The target is a DUF3343 domain-containing protein from Bullifex.

Target sequence: MNKYIITFFSHYEALQARRVNKEGRLISVPRALSSSCGTAMEIFLDEINPTFNYEAIYIEDGNNYKKVY

Starting minibinder sequence: NNELKAKAASMTLEEQIEDAEDLSKDLAESIEFLKKHTPSTGEMKKKLKELERLFKEFKKKQAKVPKEGAKGYVEARIAMDAALKFLKENFQ

This is the structural model for those sequences.
């Protein structure tokens, strides 16, 4: 089970991503990350296979984020 | 709106009600998130007020879906699509 943070180009795309993955939670973009849009999605999955439009996808590892997409 | 009519025709009444309710919950959560996490500027307040108005128009159409079936579902989806278009064009 991994914690992923997804950033988006717009809030609309965050909403669409959340509609595809209902287990996701809309959050403010963490201060450690930069994004075009202030809305991100937090989701816990064993593996992420994005079927939605996104800007970037990060995996949380300890106190750091590693970009994986 | 031939695509919406075709989609509605392929759905049961139960599916129409459930899909409309899912859309309602998603947009309601989006509105609440935006209210909590965006600056309360005059321009943002106007945008949120209009989005809420469009959401209310959707809710009026949604209420008719159980009675009107596919026809009601198509009308609710048109109203939802208008709200989503406004969201896409007016919020980042």
């Amino acid at each position: 089970m991994n914690k992923y943070i997804i950033t988006f180009f717009s809030h609309y795309e965050a909403l669409q991503a959340r509609r595809v993955n209902k287990e996701g939670r809309l959050i403010s973009v963490p201060r450690a990350l930069s994004s075009s849009c202030g809305t991100a999605m937090e989701i816990f999955l064993d593996e992420i296979n994005p079927t939605f439009n996104y800007e970037a996808i990060y995996i949380e590892d300890g106190n750091n984020y590693k970009k994986v997409y | 709106n031939n695509e919406l009519k075709a989609k509605a025709a392929s759905m049961t009444l139960e599916e129409q009600i459930e899909d409309a309710e899912d859309l309602s919950k998603d947009l309601a959560e989006s509105i609440e998130f935006l209210k909590k996490h965006t600056p309360s500027t005059g321009e943002m307040k106007k945008k949120l007020k209009e989005l809420e108005r469009l959401f209310k128009e959707f809710k009026k159409k949604q209420a008719k879906v159980p009675k009107e079936g596919a026809k009601g579902y198509v009308e609710a989806r048109i109203a939802m699509d208008a709200a989503l278009k406004f969201l896409k064009e007016n919020f980042q």

All structures and outcomes here are computational: a prediction, not an assay, decides how each design fares.

The L84->Y form of the binder is predicted to grip the target less tightly than the starting design. In binder helix 4, L84 only grazes the target's Y12, L15 and R19, whereas tyrosine packs against Y12 and L15. The added contact does not pay, perhaps because this site suits a compact, nonpolar side chain.

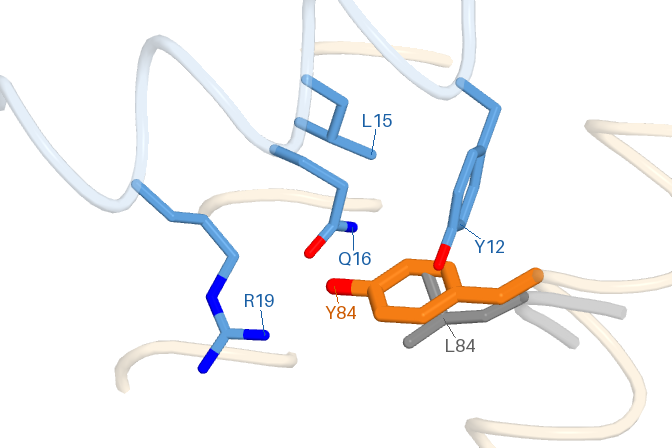
L84->Y beside target Y12, L15, Q16 and R19, with the old side chain gray, the new one orange and target residues blue. These views use one predicted model apiece and draw its polar contacts as dashes; the text counts only contacts that most of the models share.

Against the target, the D26->E variant is predicted to perform worse than the running best, still the starting design. D26, in binder helix 2, forms salt bridges with the target's R18, R19 and K22. Glutamate has the same charge but pairs only with R19. Its extra methylene probably carries the carboxylate away from the spot where these basic side chains converge.

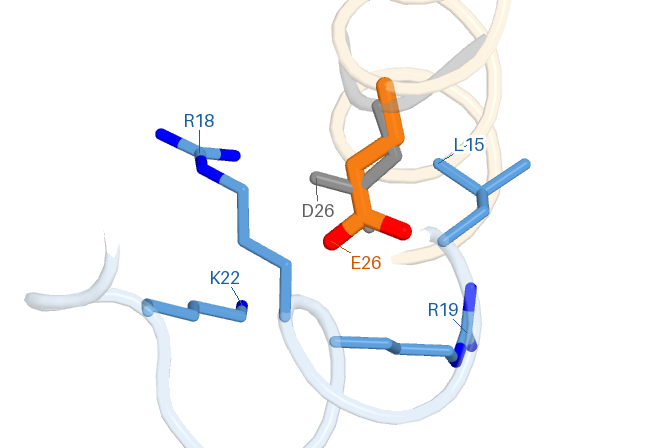
D26->E with target L15, R18, R19 and K22.

From what the model says, Q92->Y likely has little effect on binding. The binder's terminal loop residue, Q92, hydrogen-bonds to the backbone of target S36. Tyrosine rests against target S10 instead, while binder F91 gains a backbone hydrogen bond with target H11. The exchange appears even, and the running best stands.

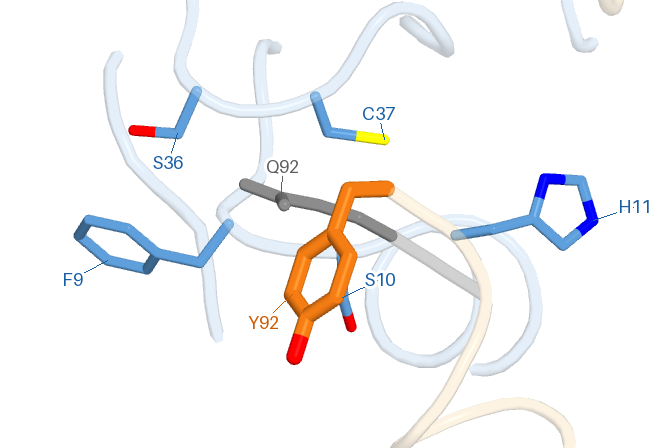
Q92->Y with target F9, S10, H11, S36 and C37.

With F33->I in place, predicted binding is stronger than for the running best. In binder helix 2, F33 packs against target H11, L26, I27 and T39; isoleucine gives up L26 and reaches G38. The charge pairs also rearrange. Binder D22 gains salt bridges to target R18 and R19, while binder D26 loses its bridge to K22 and binder E29 its bridge to R18. The smaller side chain may let the helix settle more favorably, even though binder K7 now approaches the like-charged target R19. This variant becomes the running best.

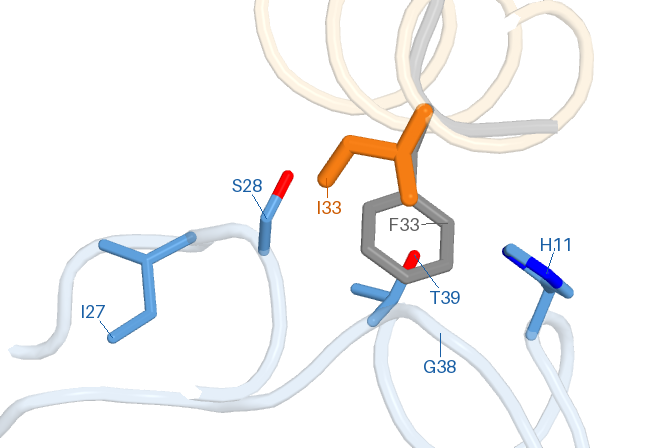
F33->I with target H11, I27, S28, G38 and T39, the old binder laid onto the new pose.

The Q92->N form is expected to grip the target about as tightly as the running best, and is not kept. Binder Q92 now lies against target S36, and the shorter asparagine trades that contact for a hydrogen bond between its own backbone and that of target H11.

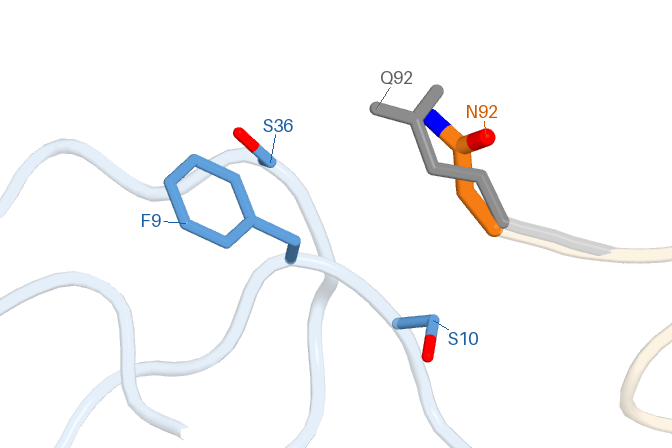
Q92->N with target F9, S10 and S36.

The Q92->G variant performs far worse than the running best in the prediction. Glycine leaves target S36 and makes backbone hydrogen bonds with H11 and Y12, and binder L87 gains packing on target Y12 and L15. However, binder S30 and I33 lose their hold on target H11, and binder D26 leaves target L26. Since tyrosine and asparagine are tolerated, having no side chain may be the problem, freeing the terminus and unsettling the pose.

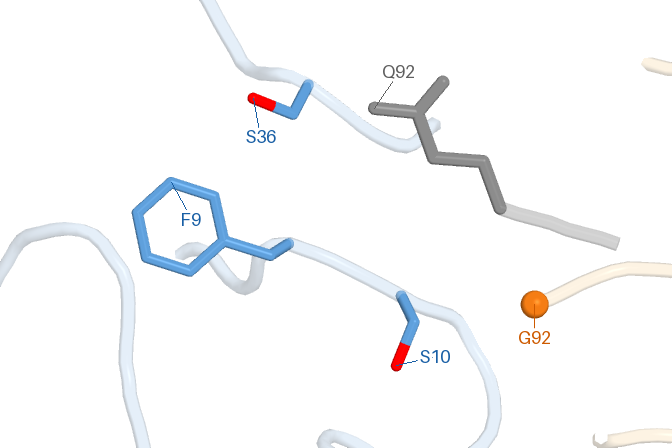
Q92->G with target F9, S10 and S36.

According to the model, D22->S likely diminishes binding. D22, in binder helix 2, forms salt bridges with target R18 and R19, which the short, neutral serine hardly reaches. The loss suggests that these arginines reward a negative charge here.

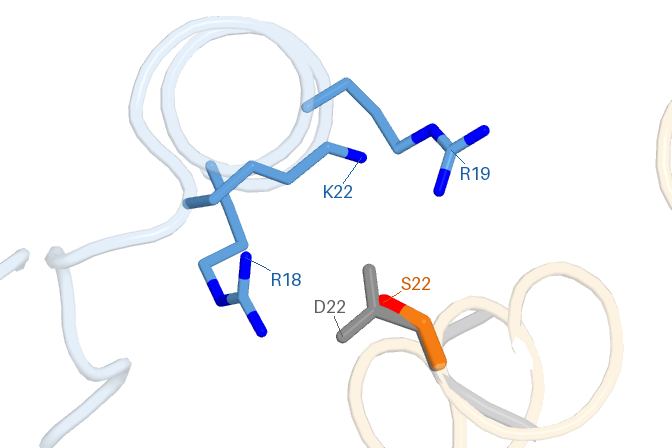
D22->S with target R18, R19 and K22.

With R77->Y in place, computed binding is far weaker than for the running best. R77, in binder helix 4, lies near target R19, so removing its positive charge might seem helpful. Yet tyrosine only brushes R19, and binder D22 loses its salt bridge to that residue, although binder Q92 gains a backbone hydrogen bond with target H11. The ring may disturb the surrounding charge network.

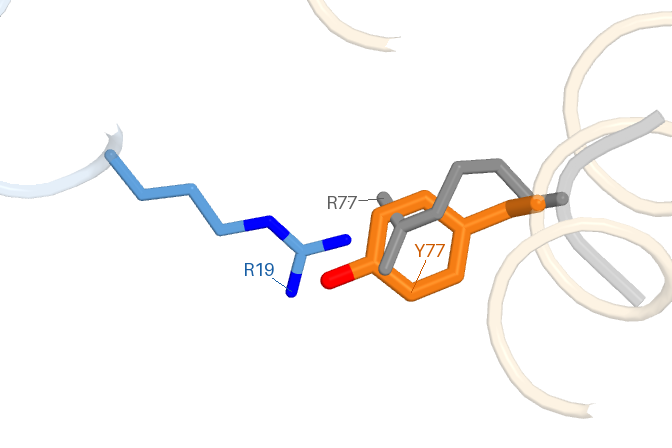
R77->Y with target R19.

The K88->L form is predicted to grip the target far less tightly. At this position in binder helix 4, both lysine and leucine pack against target Y12, so the contacts do not explain the drop. Lysine's long, flexible chain and charged tip may suit the aromatic ring in a way that leucine cannot.

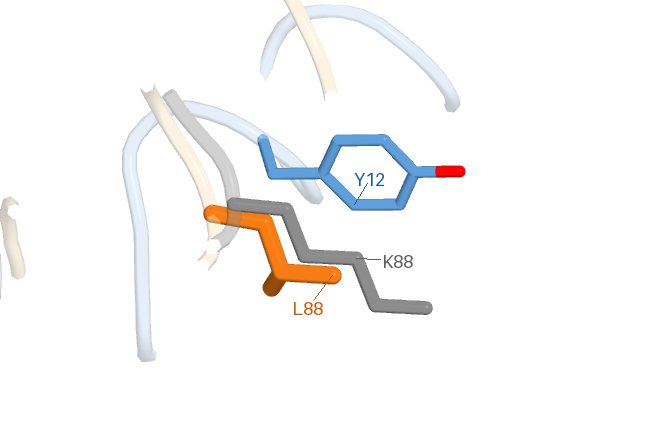
K88->L with target Y12.

The variant combining I33->F, H37->N and Q92->N is predicted to perform far worse than the running best. Binder F33 regains target L26 and loses G38. In helix 2, binder N37 hydrogen-bonds to target S28, which histidine only skims, while binder N92 retains just glancing contacts. Binder D22 loses its bridges to target R18 and R19, undoing a gain that came with isoleucine. Because Q92->N alone is neutral and F33 has already ranked below I33, the reversion probably contributes; the share of H37->N is unknown.

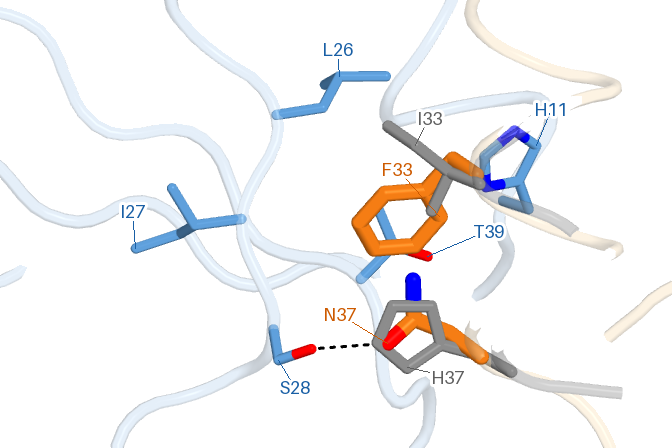
I33->F and H37->N with target H11, L26, I27, S28 and T39, the old binder laid onto the new pose.

From what the model says, D22->Y likely diminishes binding greatly. Tyrosine lies against target K22 in place of the salt bridges to R18 and R19. Neighbors suffer too: binder D19 and L23 lose contacts with target R19, and binder D26 loses its packing on R18. Like serine, tyrosine removes the charge, and its bulk may account for the further damage.

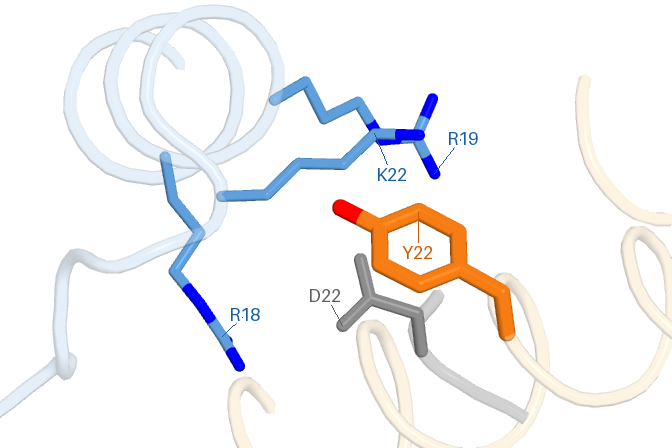
D22->Y with target R18, R19 and K22.

With L84->R in place, predicted binding is far weaker than for the running best. Binder L84 packs against target Y12 in the running best, but the variant cannot be placed reliably on the target. A long, positive side chain plausibly fits poorly beside target Y12 and L15, with R19 nearby.

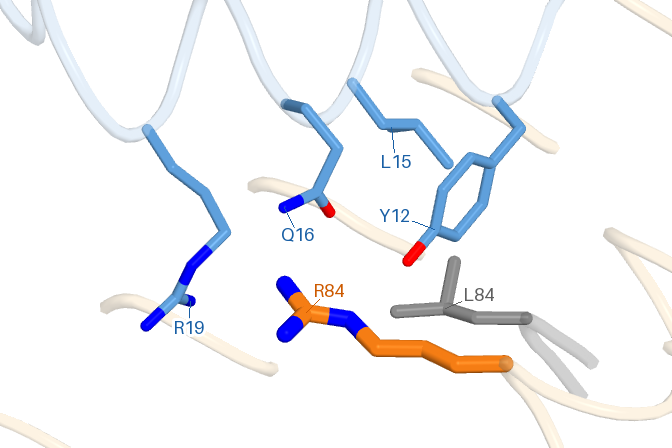
L84->R with target Y12, L15, Q16 and R19.

The K88->V form is expected to grip the target far less tightly. The model finds no dependable arrangement for the complex, so the fate of the contact with target Y12 is unknown. Valine, like leucine, lacks lysine's reach and charge, and it is also less favorable in a helix.

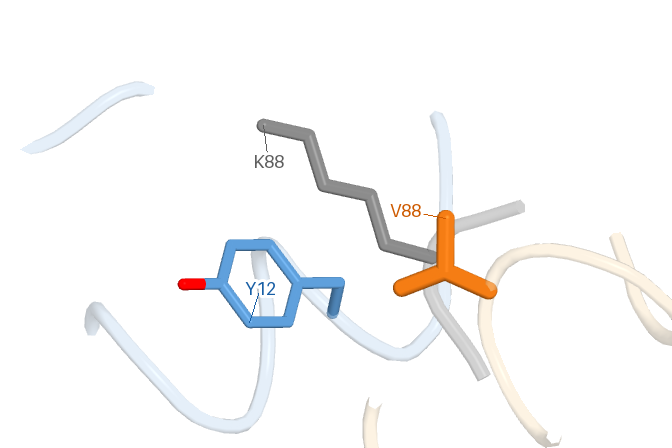
K88->V with target Y12.

Against the target, the variant carrying L23->F, L34->Q and K88->A is predicted to perform far worse than the running best. In binder helix 2, L23 normally rests on target R19 and L34 on target H11, while binder K88 covers target Y12. Adding bulk, adding polarity and shortening a side chain all at once leaves the pose uncertain. No single mutation can be blamed, although the earlier results make the loss of K88 a suspect.

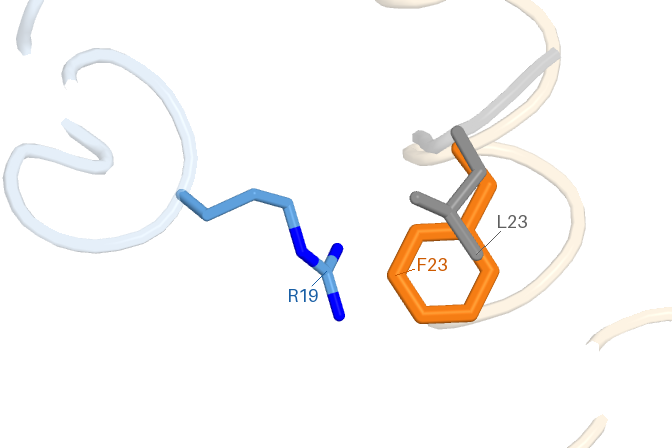
L23->F with target R19, the variant laid onto the earlier design's pose.

By the model's account, S30->V likely enhances binding. S30, in binder helix 2, hydrogen-bonds to target H11 and lies against L15; valine packs against both. Binder I33 releases H11, and binder Q92 exchanges its contact with target S36 for a backbone hydrogen bond with H11. A small nonpolar group apparently serves this patch better than a hydroxyl does. The mutation joins F33->I in the running best.

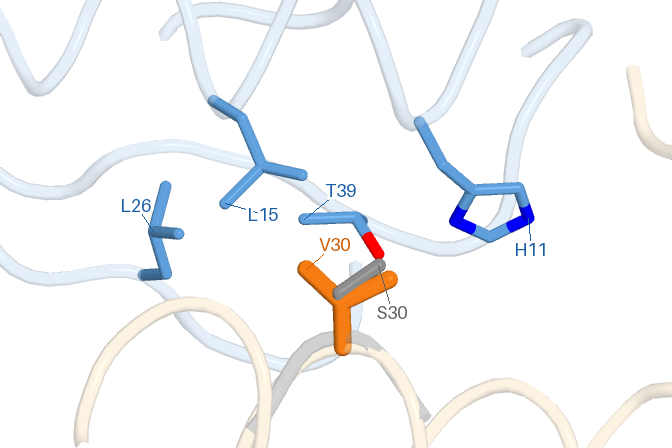
S30->V with target H11, L15, L26 and T39.

With Q92->N made on this new background, computed binding is about the same as for the running best. Asparagine preserves the backbone hydrogen bond with target H11 and adds a bond to the backbone of S36. The addition brings no clear benefit, and the binder keeps Q92.

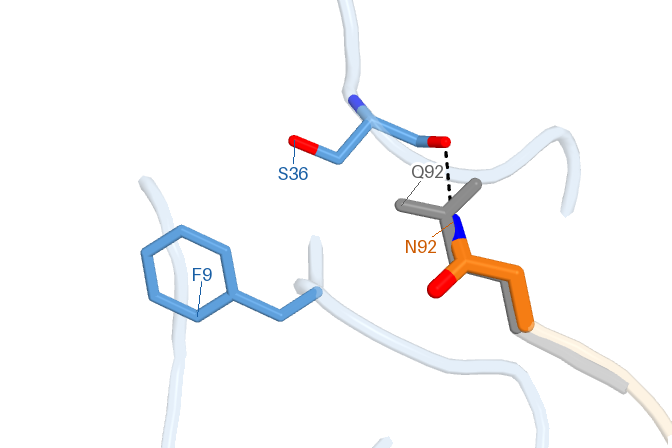
Q92->N with target F9 and S36.

The form bearing L4->I, L23->Q and E29->I is predicted to grip the target more tightly. Position 4, in binder helix 1, makes no lasting target contact with either side chain. In helix 2, Q23 lies against target R19 as leucine did, and I29 against target L26 as glutamate did. Binder Q92 regains target S36, and binder R77 is no longer close to target R19. A polar group beside arginine and a nonpolar one beside leucine are sensible matches, but the gain cannot be assigned to any one mutation. All three enter the running best.

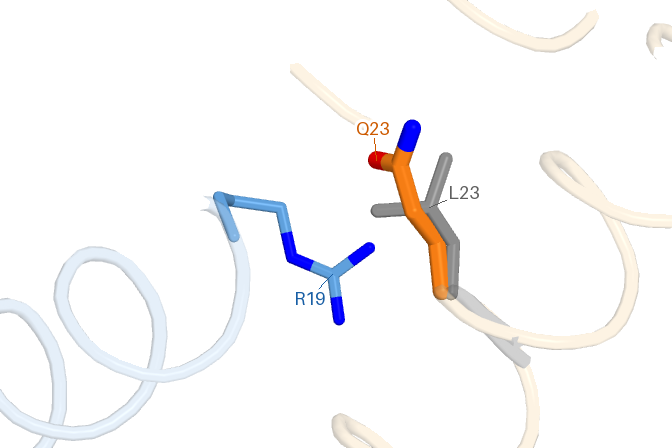
L23->Q with target R19.

The K56->A variant is predicted to perform on par with the running best. Neither lysine nor alanine at this position in binder helix 3 holds a contact with the target, which fits the neutral result. The mutation is not carried forward.

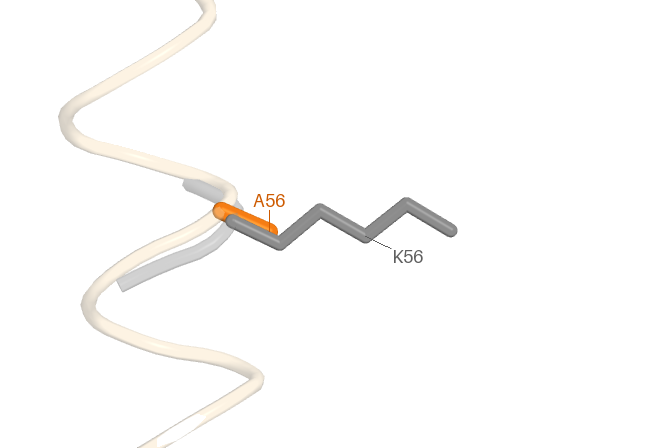
K56->A, with no target residue near enough to be drawn.

From what the model says, the combination of Q23->N, L84->E and K88->W likely diminishes binding. Binder N23 hydrogen-bonds to target R19, binder E84 forms a salt bridge with R19 while packing on Y12 and L15, and binder W88 keeps the contact with Y12. However, binder D22 loses its bridge to R19, and binder Q92 leaves target S36. The new partners may simply compete with D22 for the arginine, though the mutations' separate effects are unresolved.

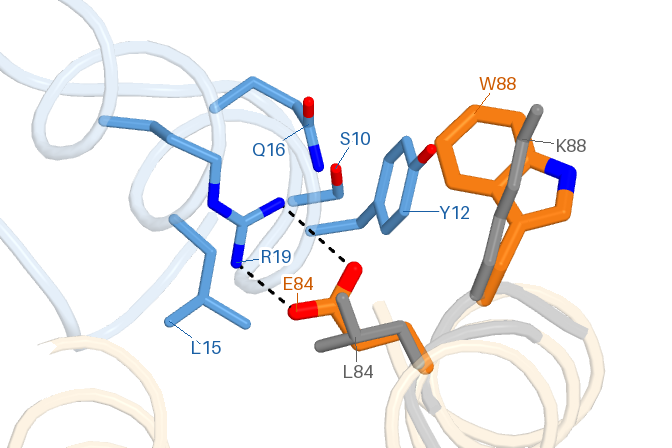
L84->E and K88->W with target S10, Y12, L15, Q16 and R19.

The best design overall carries L4->I, L23->Q, E29->I, S30->V and F33->I. Its modelled interface is confident, and its predicted binding is far better than that of the starting design.

Final sequence: NNEIKAKAASMTLEEQIEDAEDQSKDLAIVIEILKKHTPSTGEMKKKLKELERLFKEFKKKQAKVPKEGAKGYVEARIAMDAALKFLKENFQ

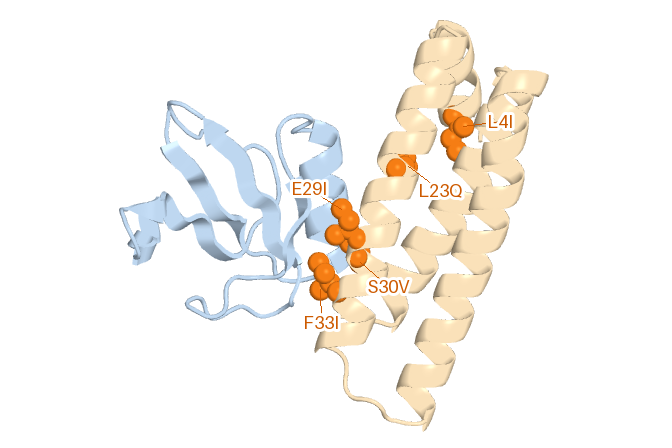
The whole final complex, with the target pale blue, the binder pale orange and side chains that differ from the start as orange spheres.

The predictions favor a binder whose helix 2 presents acids to the target's basic patch of R18, R19 and K22. Binder D19, D22 and D26 supply these salt bridges. Position 22 does better with a negative charge, and position 26 with aspartate than with the longer glutamate. Further along the helix, modest nonpolar side chains are favored: V30 against target H11 and L15, and I33 against target S28, G38 and T39, with L34 also covering H11. Binder Q23 on target R19 and I29 on target L26 are supported only as part of a group.

On binder helix 4, the predictions favor keeping L84 and K88 against target Y12, with L87 against H11, and retaining R77 despite its charge. Position 92 accepts glutamine, asparagine or tyrosine. The choices to avoid are glycine at 92, phenylalanine at 33, serine or tyrosine at 22, tyrosine at 77, tyrosine or arginine at 84, and leucine or valine at 88. A new contact is a poor guide on its own, especially when it comes at the cost of D22's salt bridges to the target's arginines.